Interviewer: The target is a DUF4376 domain-containing protein from Escherichia coli.

Target sequence: TGEKLVITGPGPLPSSVTTEPPGTSADVYRDGQWVTDLSAARGIKNGEINDWRNRMENAGYIMEYNGRKWDYGKATQDRLEPSVTAARAGKLPAEFFWTDAENNDVPMSADELIALSEAVGEAMFKKGLEIHIRQREMKKELAGMDNAGEIMKFTPGWKTT

Starting binder sequence: MSKEEKKKAINFIFLQLKNAAQDALDDALDAAFKELKEKGFGLSANIRAFDAILAAKDKVMKEIEKEKQKALKEV

A model of the two together, with the target as the first chain:
Amino acid sequence: TGEKLVITGPGPLPSSVTTEPPGTSADVYRDGQWVTDLSAARGIKNGEINDWRNRMENAGYIMEYNGRKWDYGKATQDRLEPSVTAARAGKLPAEFFWTDAENNDVPMSADELIALSEAVGEAMFKKGLEIHIRQREMKKELAGMDNAGEIMKFTPGWKTT
Amino acid sequence: MSKEEKKKAINFIFLQLKNAAQDALDDALDAAFKELKEKGFGLSANIRAFDAILAAKDKVMKEIEKEKQKALKEV
């Protein structure tokens, strides 16, 4: 069973027995006792789920395209965008290349770079949707918990099995 | 309220605000995808809608964090 932290002590000041960082405790003082507030616990864990989503949205990933592995993610898209813009304008430098995930410099025509950029966009969308769906799953799971101790033990992440 | 109590309250209020903003933007994304699917729009439209909502989220979260830091400074 999840443990409620029940403390009979000083008023609403941060408890001398709390070891949690400020803003991460779900404990409130009620009727002369420190108890874990369900609403506060849900808020904290929903925030952790949202933090997980932000980390996943900003992470780097690898896709397969045309027999090669390519990095993708927000950082890669930012680096790719100026070259794609140049390619669309007919101004891609001669002998242009883009480096794959295995550190090979791959010669690219303007059309090939634009096609790669479109594949990257699709991969970003699919990954983003996976992250979104998982976030929704975790929030539903959390909402179904009615024990503050269980809620506070919830750890955001991908499904392990 | 003590300074520590005020800071704890501010941190929690802004946590709840970030949570609410995230939920609203996720709901908007779900609604946009549903409409795009029902109207038969293709992958490009879905990508643009997704990217627009992610960009809006980044801006909203940055502004919320900025106001949180201002509130903490005034304690």

Designer: Every structure and binding outcome here is a computational prediction, not a measurement.

Interviewer: Following N11E/N19G, how does the binder compare with the starting design?

Designer: It is predicted to bind far worse. Binder N19, on the first helix, hydrogen-bonds to target N50 and the backbone of G43 and G47, and rests against N46, while binder N11 only grazes target P22. The variant has no reliable placement. Losing the asparagine's bonds is the likelier cause, though the substitutions come together.

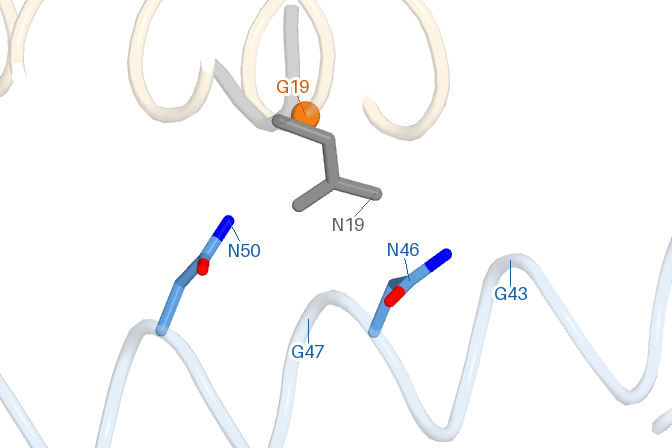
N19G near target G43, N46, G47 and N50, with the old side chain gray, the new one orange and target residues blue. Here and below, any dashes link polar atoms that lie close in one sampled model; the description keeps to bonds found in a majority of the models.

Interviewer: Is E4N/N19L expected to keep, gain or lose binding?

Designer: Likely to lose a great deal, again with no dependable pose. Binder E4 has no stable contact, so suspicion falls on position 19. Leucine is about asparagine's size, but its side chain cannot form hydrogen bonds.

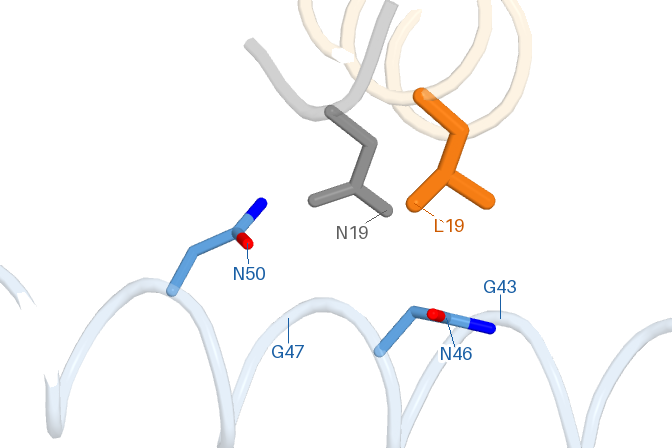
N19L beside target G43, N46, G47 and N50.

Interviewer: Does E4R/L29D qualify as an improvement?

Designer: It doesn't; predicted binding falls sharply. Binder L29 lies against target H132, whereas aspartate sits near the like-charged target E57. The binder shifts, and its D26, L43 and I47 lose packing against target H132 or F125. Position 4 still makes no lasting contact, so trading a hydrophobic contact for repulsion is a plausible cause.

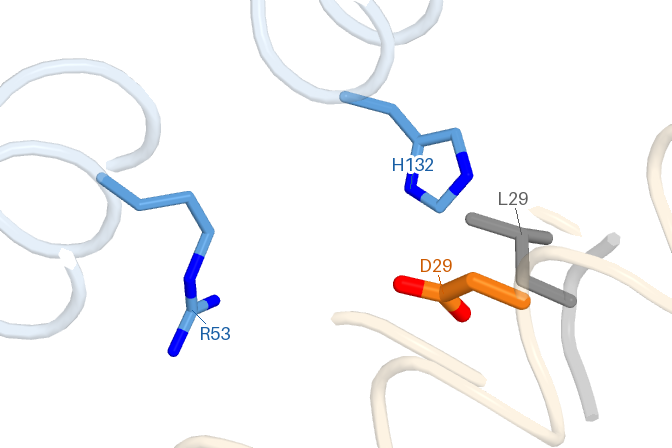
L29D with target R53 and H132.

Interviewer: Does D26Q/F50M bind better or worse?

Designer: Far worse in the prediction, with no convincing pose. Binder D26 forms a salt bridge with target R53, hydrogen-bonds to Q135 and touches H132. Binder F50, on the second helix, covers target F125 and G128. A charge and an aromatic ring disappear together, and either could matter.

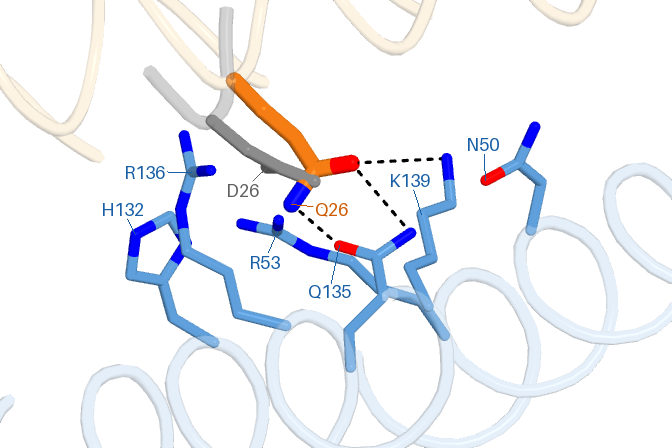
D26Q among target R53, H132, Q135, R136 and K139.

Interviewer: Has binding improved with E4Y/F12L?

Designer: Yes, modelled binding improves, and this becomes the incumbent. Binder L12 touches target A40 as phenylalanine does, and Y4 has no steady partner. Elsewhere, binder K8 gains a hydrogen bond to the backbone of target D27, and binder L15 reaches target G43. The substituted residues' own contacts don't explain the gain.

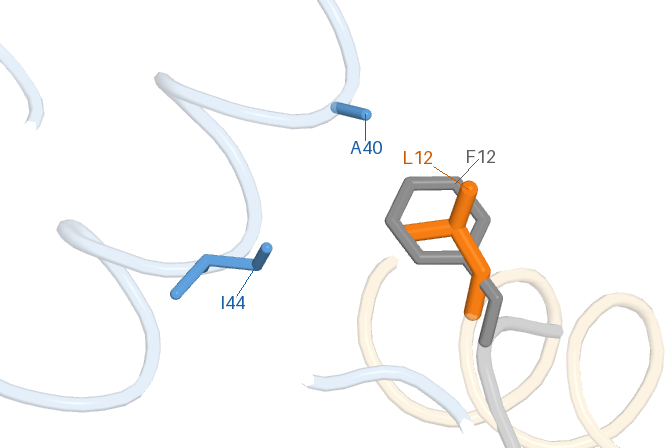
F12L near target A40 and I44.

Interviewer: Following L15S/I47L, how does the binder compare with the incumbent?

Designer: It is predicted to bind far worse. Binder L15 nestles against target G43 and I44, contacts the small, polar serine loses. Binder L47 keeps target F125 and adds G121. The pose moves, and despite new hydrogen bonds from binder Q22 and D23, its K8, L12 and N19 lose contacts. L15 may anchor that stretch, but this step doesn't isolate it.

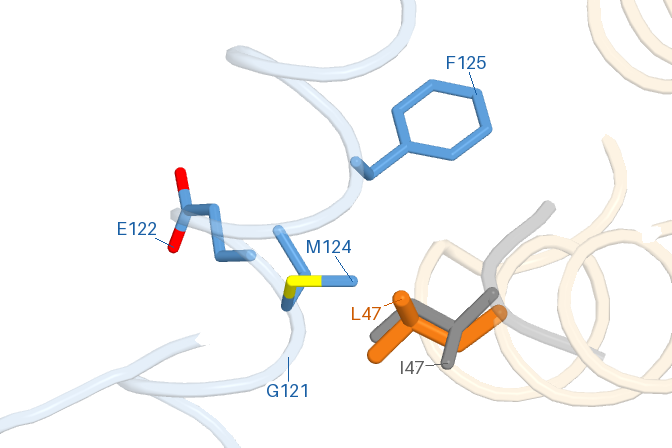
I47L near target G121, E122, M124 and F125, with the old binder overlaid on the new pose.

Interviewer: Is K57R expected to keep, gain or lose binding?

Designer: Likely to gain, and it is carried forward. Both side chains, on the second helix, form a salt bridge with target E57 and sit near the positive target R53. Arginine also packs against R53, perhaps because flat guanidinium groups can stack despite their charge. Binder Q22 gains a hydrogen bond to target R53, and binder D26 engages target R136 and K139, although binder N19 loses its bond to target G47.

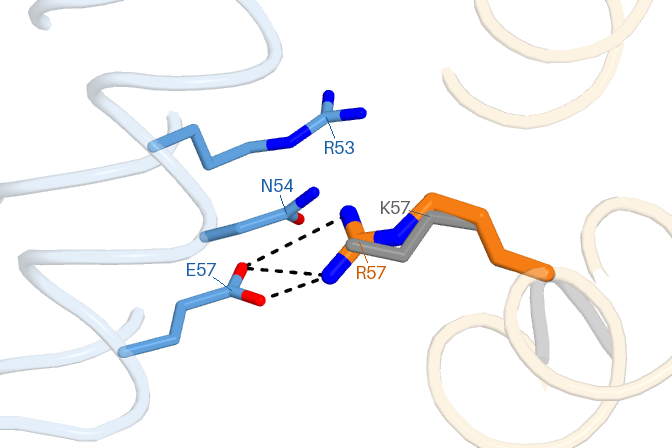
K57R with target R53, N54 and E57.

Interviewer: Does D30W/I47L count as an improvement?

Designer: It doesn't; computed binding drops steeply. Binder D30 hydrogen-bonds to target H132 and pairs with R136. Tryptophan replaces those bonds with packing against target H132, I133 and R136, and the pose shifts, taking binder F50 off target G128. Bulk may be a poor exchange for polar bonds. Yet I47L, though still touching target F125, appears in two large losses and could contribute.

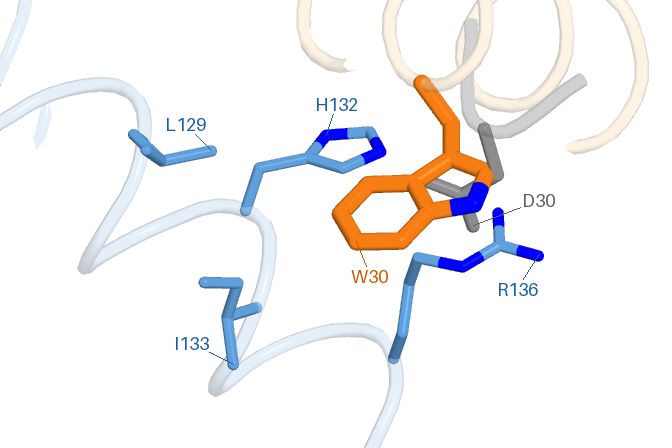
D30W among target L129, H132, I133 and R136.

Interviewer: Does K8L bind better or worse than the incumbent?

Designer: Worse; predicted binding drops. Binder K8 touches target S25 and hydrogen-bonds to the backbone of target D27, while leucine finds no stable partner. A hydrophobic side chain may be ill suited to this polar edge.

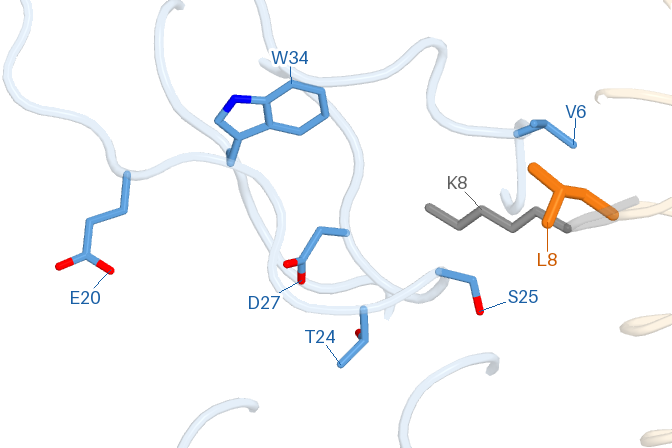
K8L with target E20, T24, S25 and D27.

Interviewer: Has binding improved with L12F/I53Y?

Designer: Yes, it improves in the prediction, making this the incumbent. The restored binder F12 meets target A40, just as leucine does. On the second helix, I53 has no steady contact and tyrosine only brushes target H132, while binder Q22 loses its packing against target N50. These contacts don't explain the gain or say which substitution supplies it.

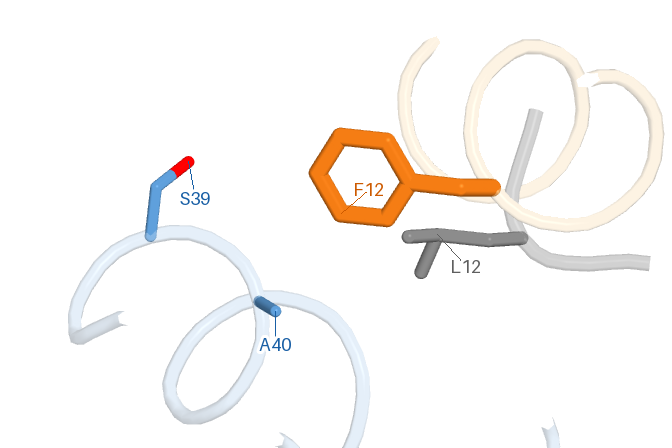
L12F near target S39 and A40.

Interviewer: Following L29I, how does the binder compare?

Designer: It is predicted to bind comparably, so the incumbent stays. Isoleucine makes only glancing contact with target H132, but binder F50 now leans on that histidine, possibly compensating.

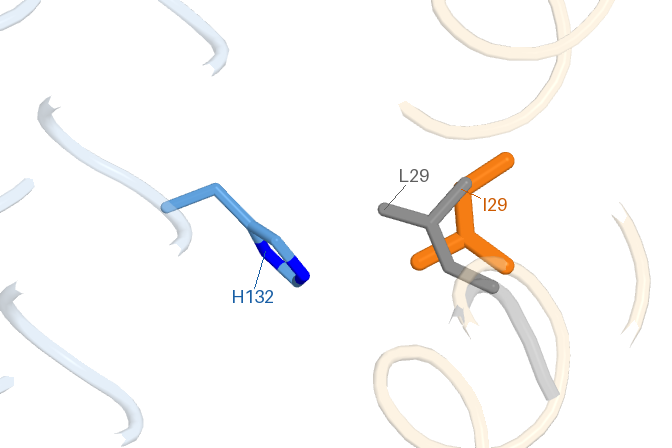
L29I beside target H132.

Interviewer: Should D26E keep, gain or lose binding?

Designer: Likely to keep it, and D26 stays. Glutamate preserves the contacts with target H132, Q135, R136 and K139 and adds a salt bridge to R136, while binder D23 gains one to target K139. This basic patch seems to accept either acid, with no evident reward for extra bridges.

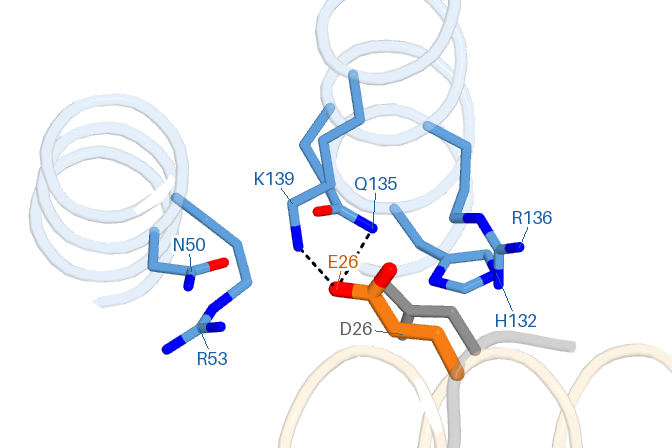
D26E among target R53, H132, Q135, R136 and K139.

Interviewer: Does Y4L/L15E qualify as an improvement?

Designer: It doesn't; modelled binding goes down. In the incumbent, binder Y4 rests on target P22, and binder L15 on target G43 and I44. Neither replacement holds a contact, and binder K8 also leaves P22. Aromatic rings often stack well on proline, and a charge suits a hydrophobic contact poorly, so either substitution could be responsible.

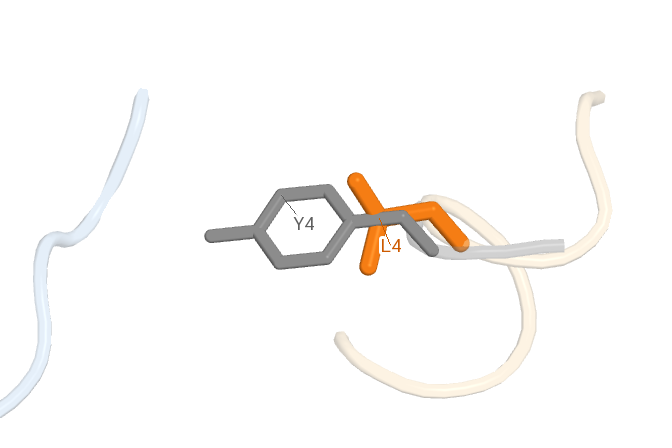
Y4L, with the old binder overlaid on the new pose and no target residue near enough to draw.

Interviewer: Is Q22D better or worse?

Designer: Neither; the prediction is about the same, and Q22 stays. Its hydrogen bond to target R53 gives way to salt bridges with target R53 and K139. The cost of stripping water from a charged group may offset the attraction.

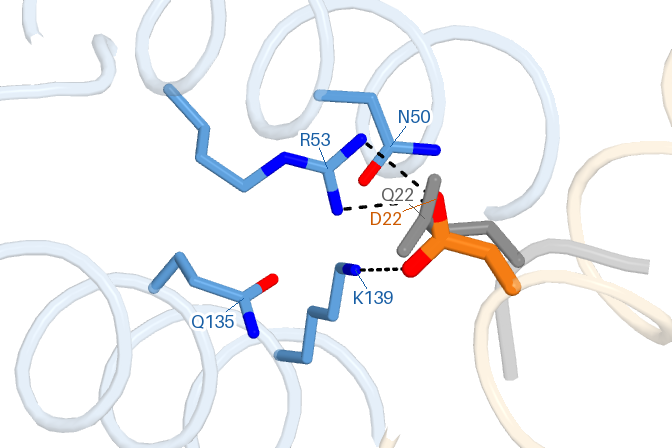
Q22D with target N50, R53, Q135 and K139.

Interviewer: Has binding improved with K8Q?

Designer: No, predicted binding is on a par, so lysine remains. Binder K8 now lies against target P22 and G23, and glutamine gives up both at no apparent cost. Set beside K8L, this suggests polarity matters more than specific contacts here, though the two steps start from different incumbents.

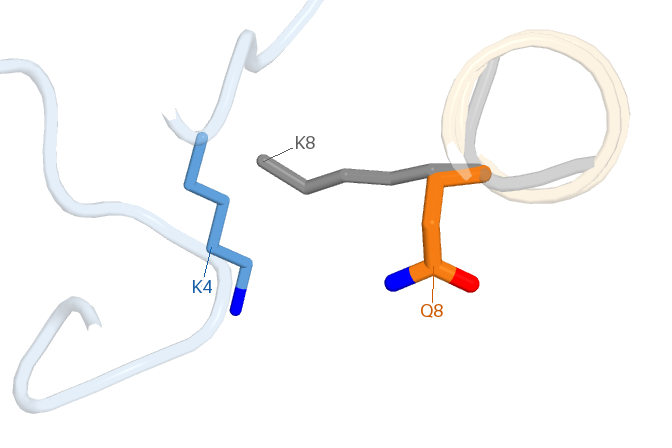
K8Q near target K4, with the old binder overlaid on the new pose.

Interviewer: Following F33Y, how does the binder compare?

Designer: It is predicted to bind worse. Both rings sit against target L129, so the contacts don't explain the loss. Possibly the added hydroxyl is unwelcome on this hydrophobic surface.

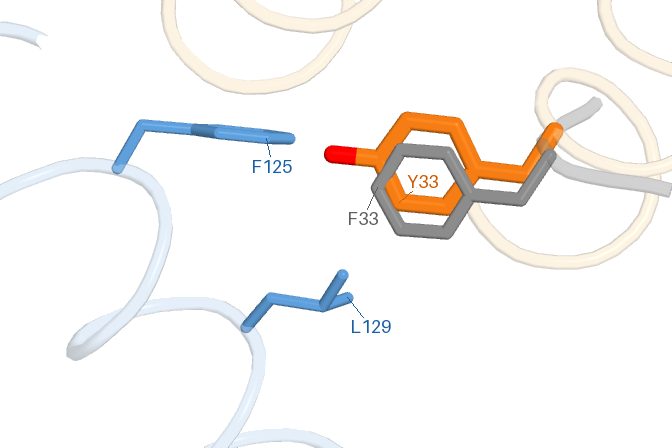
F33Y beside target F125 and L129.

Interviewer: Is E5I expected to keep, gain or lose binding?

Designer: Likely to keep it, and the incumbent stands. Neither side chain engages the target steadily. Binder K8 loses its contact with target P22, again without apparent cost.

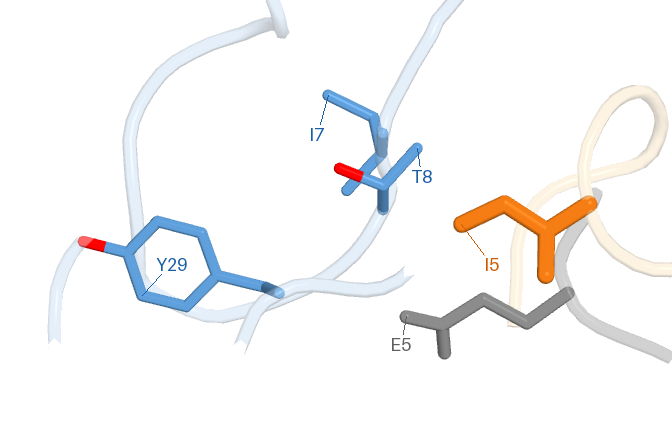
E5I with target I7, T8 and Y29.

Interviewer: Does N19A/R57K count as an improvement?

Designer: It doesn't; predicted binding falls a long way. Alanine loses binder N19's hydrogen bond to the backbone of target G43 and only skims N50. Lysine keeps the bridge to target E57 but no longer packs against R53. Both probably contribute, since R57K undoes an earlier gain and every variant replacing N19 fares badly.

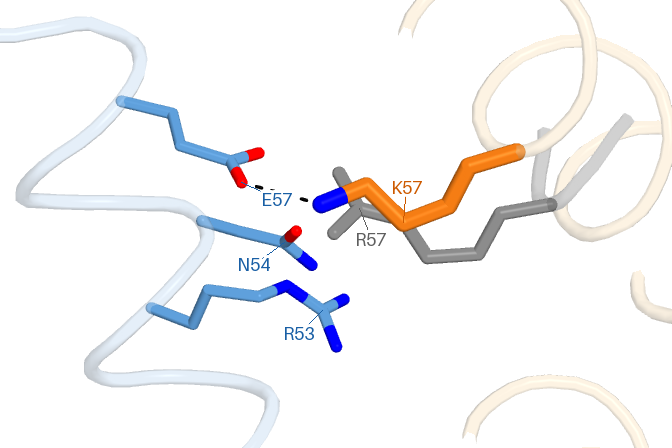
R57K with target R53, N54 and E57.

Interviewer: Which design is best overall?

Designer: The one carrying E4Y/I53Y/K57R, with position 12 back to phenylalanine. It is predicted to bind far better than the start, with a confidently modelled interface.

Final sequence: MSKYEKKKAINFIFLQLKNAAQDALDDALDAAFKELKEKGFGLSANIRAFDAYLAARDKVMKEIEKEKQKALKEV

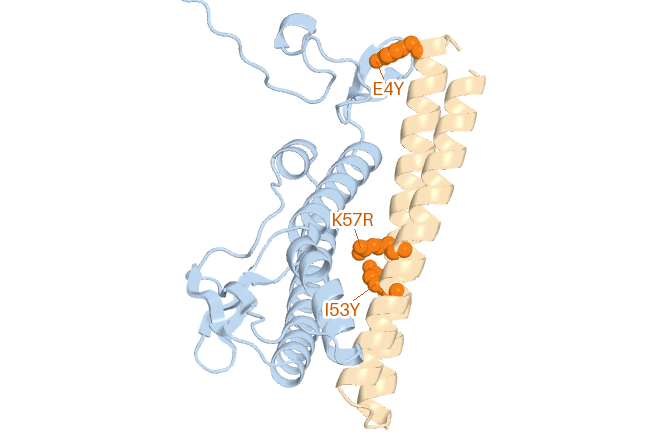
The final complex, with the target pale blue, the binder pale orange and side chains that differ from the start as orange spheres.

Interviewer: What does this target want from a binder?

Designer: Along the first helix, the predictions favor Y4 against target P22, a hydrophobic residue at 12 against target A40, L15 against target G43 and I44, and N19 bonding to the target backbone. Those preferences are inferred from paired substitutions. Further along, they favor acids at binder positions 26, 27 and 30, facing the patch of target H132, R136 and K139. Either acid serves at 26, and glutamine or aspartate at 22.

They also favor leucine or isoleucine at binder 29 near target H132, phenylalanine at 33 on target L129, and binder L43, I47 and F50 around target F125. Arginine at binder 57, against target R53 and E57, is the only gain traced to a single substitution; the role of binder Y53 is uncertain.

The predictions disfavor leucine at binder 8 and tyrosine at 33. With less certainty about the individual cause, they argue against replacing N19, making 15 or 29 polar, removing the acid at 26 or 30, and introducing I47L or F50M. Extra salt bridges alone bring no predicted gain.